# Editing a nanobody against a DUF2947 domain-containing protein

This site on a DUF2947 domain-containing protein from Ferrimonas mixes aromatic rings with acidic and basic side chains. A binder has to cover oily surface without stripping water from nearby charges and leaving them unpaired. Binding has not been measured here: every structure and outcome is a computed prediction.

Target: MNYTDLDAYPFAWVFRRADLAISDEDKAQIRPLARHFAKQVWQREVSDDGAELDRLGNKDWPRRGDVWQDTVRWDDAFDSDEAELPEALSSHLVWNSETIVYICYDPEHILETRYGVFKRCWKAFLFAAEETLVVGRKRKETLWFTDETSVRRGIRP

Starting nanobody: QVQLVETGGGLVQPGGSLRLSCTASGFPFSDHIMNWVRQAPGKGLEWLSSIKQGGTNKLYADSVKGRFTISRDNAKNTLYLQMNSLQPDDTAVYFCAKSTSQGDPGGFAYWGQGTQVTVSS

Structure prediction before any mutation:
């Protein structure tokens, strides 16, 4: 099996909160990768050596300076009443709602969803992690949420 | 061993304010998401708010959004809940709770003994 049940995911409680207004339809589109498949996707999308985000080597594309165009803040948007991904970030990605998105936390923890779901529910995906790398399958646009306030906008090779 | 000690509860009139504190020990406080929950008489636990490790990202239940503010001071291992515009329906025992790094279908792994908040004329 390449996927596991969202209810078994370590931080699934964030998605179960009815008061966060995440629809059952959107939750059905959030698929945690099974450990072995997460490692494969991480090696393909992030680091051939399986390095964690805080220990990436010089050969790993997120360490290349030419990938990252700038850094913007995201904490005010997270704390606001606006539910959707802020325009500064959505305008960078330029993805359609069906684009496959990997929300990458570490080599064993990756969530797969559709961009429409990520855009509507982004706060839930970001809450339980210190760093998060967001990539689109077959897309070069990327976001790296490096801490609670800063996100890098980039174009991966 | 994990210890969480809530203080700051009391009796307050409707419309009043209280500030709750939760002092943590026995674990690296700054590495964990912290939470406030409450239990009204004869009812189950109600999640109120959560705050990330660095104190920036916060979540609130709709029932308290705009009235309650969660914060933390990692240097003092202390979690706070500022409660404004209190109403009789806010009467409950208030607990701080430590999330686990793994999912918990029933809720939170550890919480304190709680502090009573009573909103009454």
């Amino acid at each position: 099996m390449n996927y596991t049940d969202l209810d078994a995911y370590p931080f699934a409680w964030v998605f179960r909160r009815a008061d966060l207004a995440i629809s059952d339809e959107d939750k059905a589109q959030i698929r945690p990768l099974a450990r072995h498949f997460a490692k494969q996707v991480w090696q393909r999308e992030v680091s051939d050596d399986g390095a964690e985000l805080d220990r990436l080597g010089n050969k790993d594309w997120p360490r290349r300076g030419d990938v990252w165009q700038d850094t913007v803040r995201w904490d005010d948007a997270f704390d606001s009443d606006e539910a959707e991904l802020p325009e500064a970030l959505s305008s960078h990605l330029v993805w359609n709602s069906e684009t496959i998105v990997y929300i990458c936390y570490d080599p064993e923890h990756i969530l797969e969803t559709r961009y429409g779901v990520f855009k509507r529910c982004w706060k839930a995906f970001l809450f339980a992690a210190e760093e998060t790398l967001v990539v689109g399958r077959k897309r070069k646009e990327t976001l790296w949420f490096t801490d609670e306030t800063s996100v890098r906008r980039g174009i991966r090779p | 061993q994990v210890q969480l000690v809530e203080t700051g509860g009391g009796l307050v009139q409707p419309g009043g304010s209280l500030r709750l504190s939760c002092t943590a020990s026995g674990f690296p406080f700054s590495d964990h998401i912290m939470n406030w929950v409450r239990q009204a008489p004869g009812k189950g636990l109600e999640w109120l708010s959560s705050i990330k490790q660095g104190g920036t990202n916060k979540l609130y239940a709709d029932s308290v959004k705009g009235r309650f503010t969660i914060s933390r001071d990692n240097a003092k291992n202390t979690l706070y809940l500022q409660m404004n515009s209190l109403q009789p329906d806010d009467t409950a025992v208030y607990f701080c709770a430590k999330s686990t790094s793994q999912g918990d279908p029933g809720g939170f792994a550890y919480w304190g003994q709680g502090t009573q908040v009573t909103v009454s004329s």

Numbering is sequential along each chain, with no antibody scheme applied. Initially, the binder's CDR2 loop lies across target W74, F78, F127 and E148, while CDR1 meets target W13. Each round edits the template, meaning the best design so far.

## Round 1: G54A

Binder G54, in CDR2, hydrogen-bonds through its backbone to target E148. What G54A produces is weaker predicted binding, and the template stands. The variant cannot be placed reliably on the target, so contacts offer no explanation.

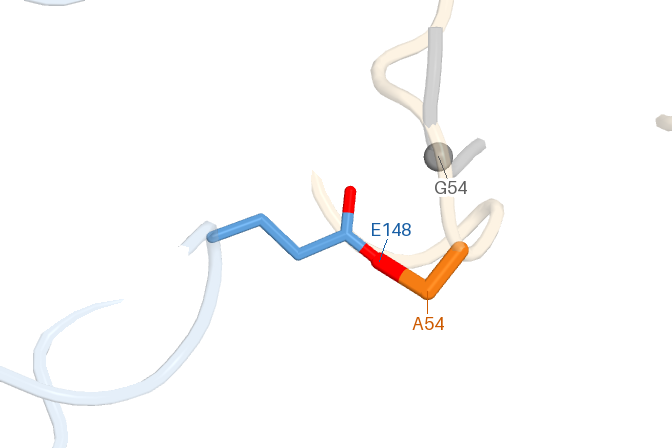
G54A beside target E148, with the old side chain in gray, the new in orange and target residues in blue. Here and below, any dashes link polar atoms that lie close in one sampled model; some don't hold up in repeat predictions, and the text doesn't count them.

## Round 2: N57L

Binder N57, also in CDR2, rests against target W74, F78 and F127. Seemingly, the N57L variant's modelled affinity is higher than the template's, and the edit is kept. Leucine meets target W74, D75, F78 and E148, adding a backbone hydrogen bond to E148. Hydrocarbon probably suits these rings better than an amide, which is costly to dehydrate.

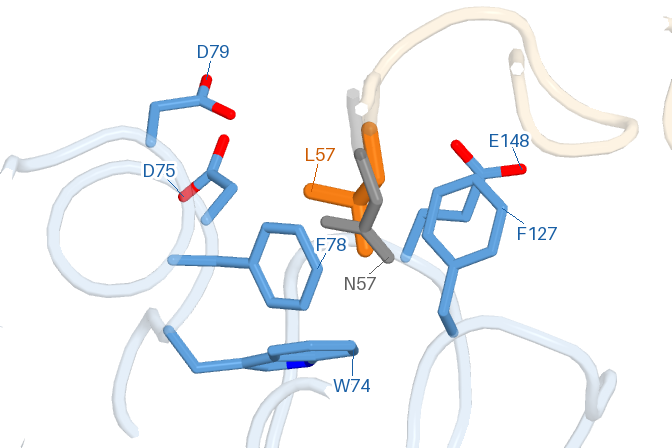
N57L among target W74, F78, F127 and E148.

## Round 3: S99Q

Binder S99, in CDR3, only grazes target W13. S99Q likely makes the nanobody a tighter binder, by prediction, and joins the template. Glutamine lies against W13, presumably because it spans a gap that serine cannot. Binder T56 also regains contact with target D75.

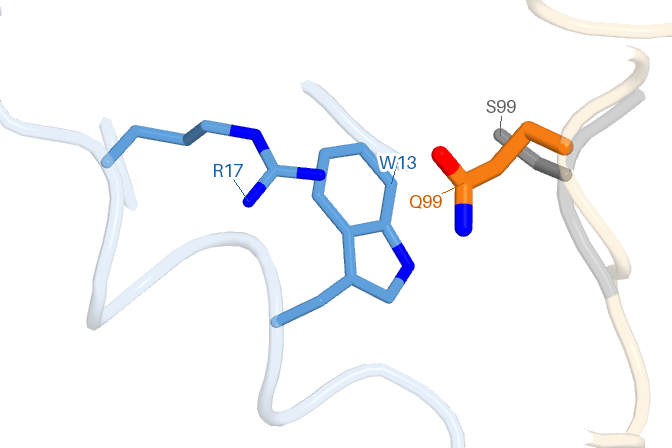
S99Q near target W13 and R17.

## Round 4: T56I

Binder T56, in CDR2, touches target D75 and E148, its backbone hydrogen-bonded to the latter. T56I produces tighter computed binding and is carried forward. Isoleucine preserves these contacts and reaches target T149, suggesting that nonpolar surface is more useful here than a hydroxyl.

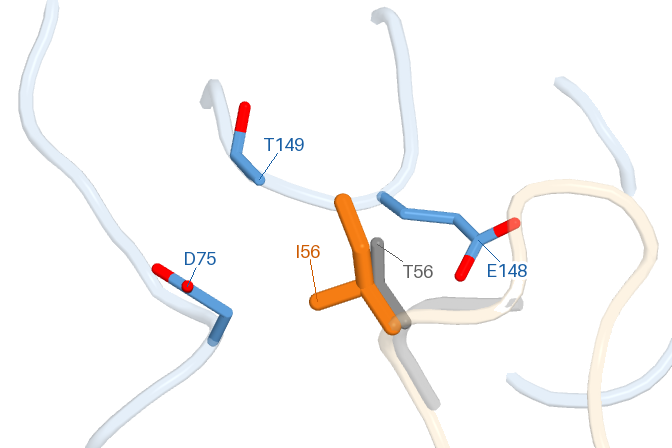
T56I with target D75, E148 and T149.

## Round 5: G54A

G54A returns on the updated template, where binder G54 still bonds to target E148. The variant's predicted affinity seems about the same, so glycine stays. Alanine retains the bond and leans on E148, which also gains a hydrogen bond from the backbone of binder Q53. The contrast with round 1 suggests that the methyl group's cost depends on the surrounding sequence.

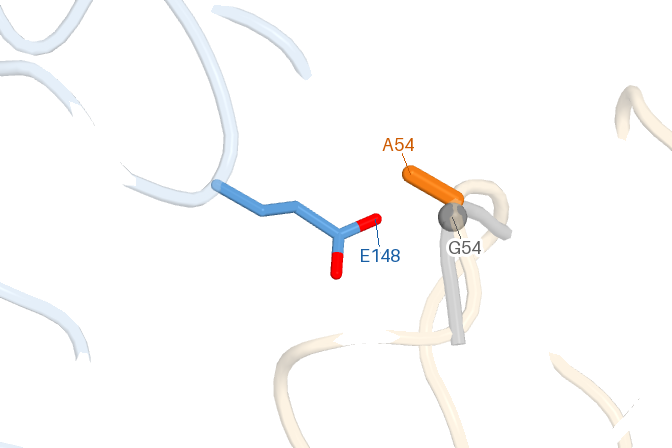
G54A next to target E148.

## Round 6: K52M+Q99F

Binder K52, in CDR2, lies along target F127 and E148 and hydrogen-bonds to the backbone of F127 and A129. Binder Q99 touches target W13 and now hydrogen-bonds to R17. K52M+Q99F is predicted to make a looser binder and is dropped.

Both replacements keep the packing but lose the hydrogen bonds, and binder L59 and Y60 lose contacts around target D19. The missing polar bonds plausibly matter, though neither edit can be blamed alone.

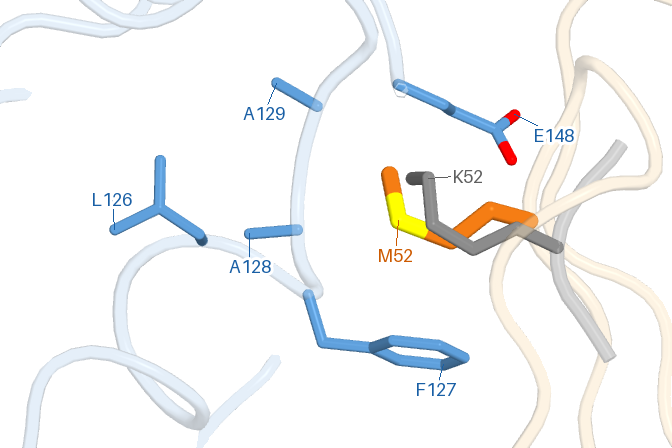
K52M beside target F127, A129 and E148.

## Round 7: I56V

Binder I56 contacts target D75, E148 and T149. What I56V produces is essentially unaltered binding in the model, and isoleucine remains. Valine has the same partners and backbone bond, so the extra carbon appears dispensable.

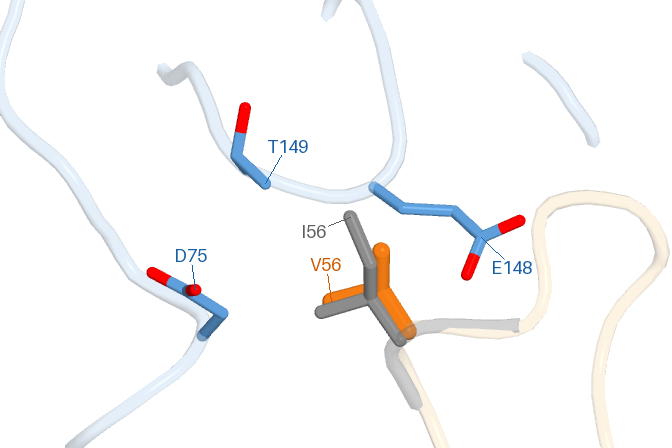
I56V with target D75, E148 and T149.

## Round 8: G54A+G106D

Binder G54 bonds to target E148, while binder G106, in CDR3, has no consistent partner. The G54A+G106D variant's computed affinity is higher than the template's, and both edits are adopted.

Aspartate forms salt bridges with target R16 and R17. The backbones of binder P105 and D106 hydrogen-bond to R16 and R17, respectively, and the round 5 contacts with E148 reappear. Since G54A alone is neutral on this template, the gain probably comes from the new charge, perhaps with alanine's help.

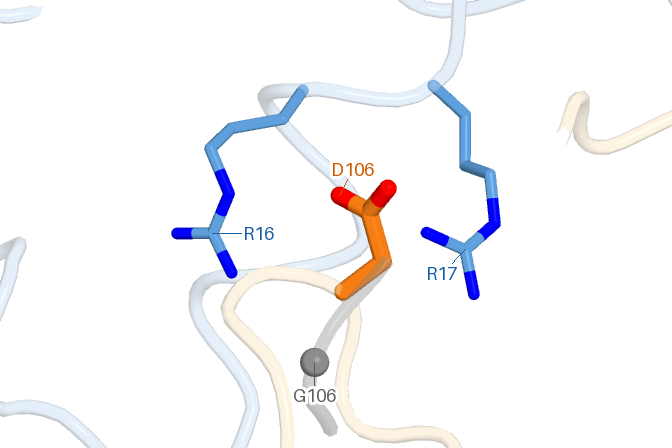
G106D near target R16 and R17, with the old binder laid onto the new pose.

## Round 9: L57H

Binder L57 now sits among target W74, D75, F78, F127 and E148. L57H is expected to make a far looser binder and is discarded. Histidine keeps these neighbours and even adds a hydrogen bond to the E148 backbone, but binder I56 loses target D75 and binder L59 loses target F78. A rigid, polar ring may be costly to bury here and may unsettle adjacent packing.

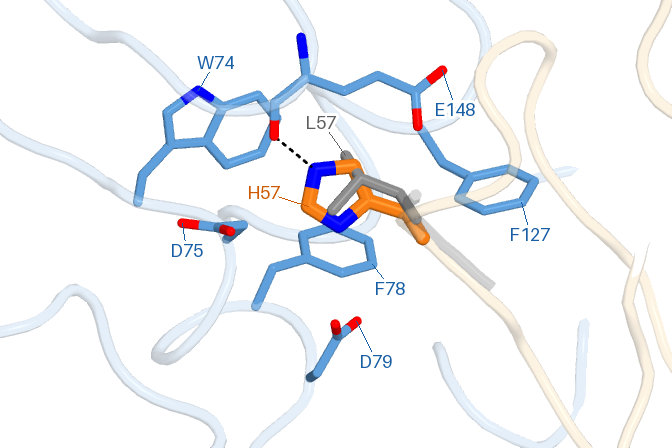
L57H among target W74, D75, F78, F127 and E148.

## Round 10: L57M

L57M replaces the same leucine, nestled against target W74, F78 and F127. The edit produces weaker predicted binding, so leucine stays. Methionine keeps the local contacts, while binder P105 and D106 lose their bonds to target R16. Its flexible, unbranched chain may cost more to hold in place.

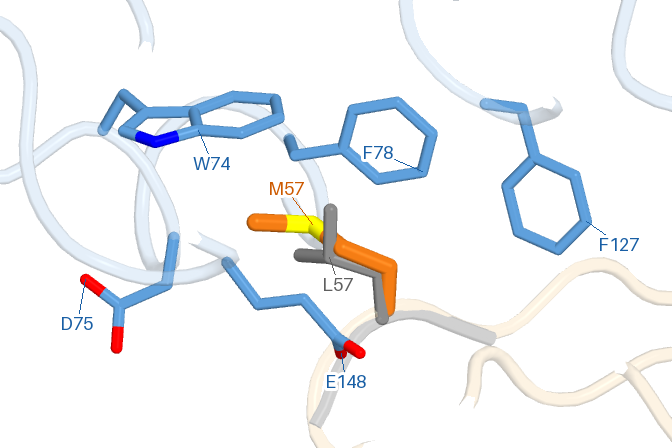
L57M with target W74, D75, F78, F127 and E148.

## Round 11: L57P

Besides touching the aromatic cluster, binder L57 hydrogen-bonds through its backbone to target E148. The L57P variant's modelled affinity is far lower, and the template is unchanged. No dependable binding arrangement emerges. Proline lacks a backbone NH and restricts the chain, so it may break that bond or distort CDR2.

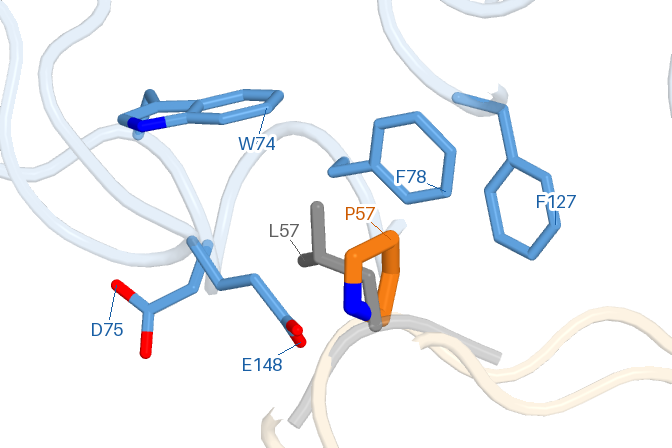
L57P laid onto the earlier design's pose, beside target W74, F78, F127 and E148.

## Round 12: L59I

Binder L59, in CDR2, touches target R17, D19, L20, F78 and F127. L59I likely makes a tighter binder, according to the prediction, and enters the template. The partners are unchanged and do not explain the gain, although branching nearer the backbone may improve the fit.

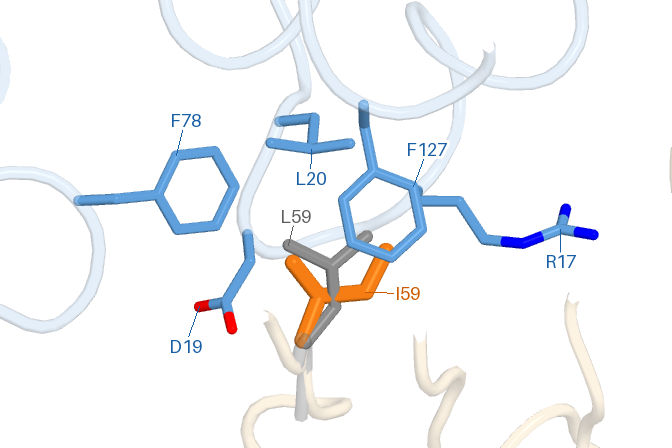
L59I among target R17, D19, L20, F78 and F127.

## Round 13: L57I+S101N

Binder L57 currently meets target W74, D75, F78 and E148, and binder S101, in CDR3, meets target P10. What L57I+S101N produces is roughly unaltered computed binding, and neither edit is kept. Isoleucine adds target F127, while asparagine adds target F11 and a hydrogen bond to W13. Both edits may be neutral, or their effects may cancel.

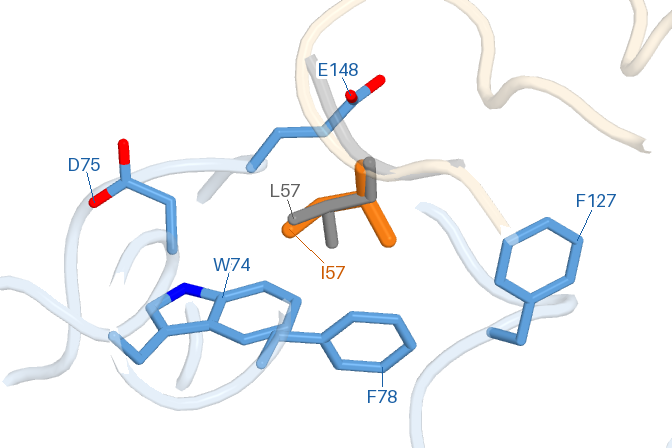
L57I with target W74, D75, F78, F127 and E148.

## Round 14: K52G+S101F

Binder K52 bonds to the backbone of target F127 and A129, and binder S101 rests on target P10. The K52G+S101F variant's predicted affinity is far below the template's, and the pair is set aside.

Glycine loses those bonds, phenylalanine reaches target F11, Y105, H109 and A129, and the nanobody shifts, taking its I33 off target W13 and A128. Losing lysine would fit round 6 as a cause, but the bulky ring could also drive the shift.

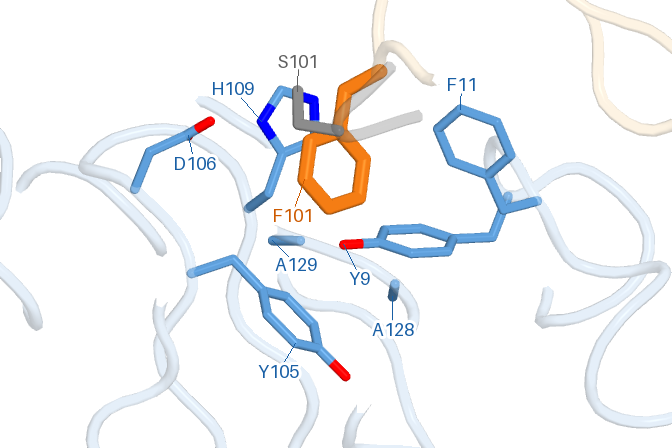
S101F near target F11, Y105, H109 and A129, with the old binder laid onto the new pose.

## Round 15: L57V

L57V shortens the binder side chain lying against target W74, D75, F78 and E148. It likely makes the modelled binding neither tighter nor looser, and leucine is retained. Valine trades target D75 for F127 and keeps the backbone bond, suggesting that branched hydrocarbon matters more than exact length.

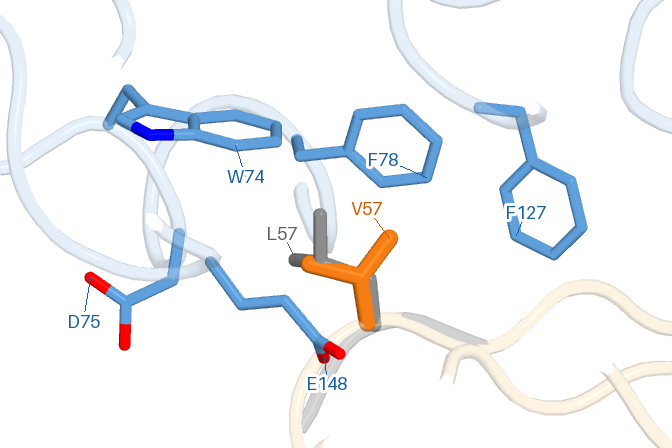
L57V among target W74, D75, F78, F127 and E148.

## The resulting design

The best design carries G54A+T56I+N57L+L59I+S99Q+G106D. It is predicted to bind far better than the start, with a confidently modelled interface.

Final nanobody: QVQLVETGGGLVQPGGSLRLSCTASGFPFSDHIMNWVRQAPGKGLEWLSSIKQAGILKIYADSVKGRFTISRDNAKNTLYLQMNSLQPDDTAVYFCAKQTSQGDPDGFAYWGQGTQVTVSS

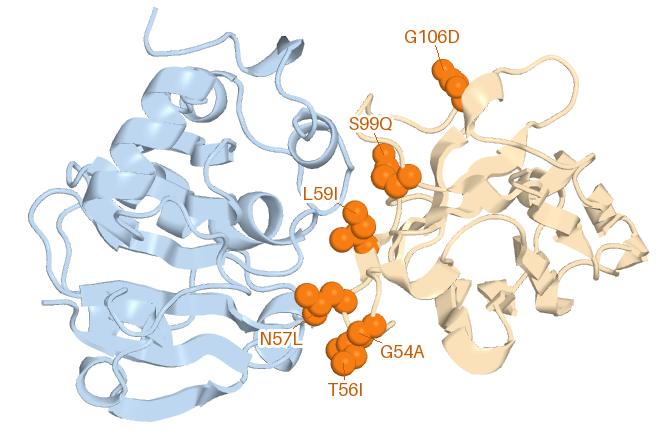
The final complex, with the target pale blue, the binder pale orange and side chains that differ from the start as orange spheres.

## What this target wants

The predictions favor branched aliphatic side chains in the binder's CDR2: isoleucine or valine at 56, leucine or valine at 57, and isoleucine at 59. The latter two positions cover the aromatic patch around target F78, while the loop's backbone hydrogen-bonds to target E148. Binder K52 seems worth preserving for its bonds to the target backbone, although it is never edited alone.

In CDR3, the predictions favor glutamine at 99 against target W13, and probably aspartate at 106, tested only with A54. In the final model, binder D104 rather than D106 pairs with target R17, so negative charge nearby may matter more than a particular salt bridge.

They argue against asparagine, methionine and especially histidine or proline at binder position 57, and against replacing K52 while adding phenylalanine at 99 or 101.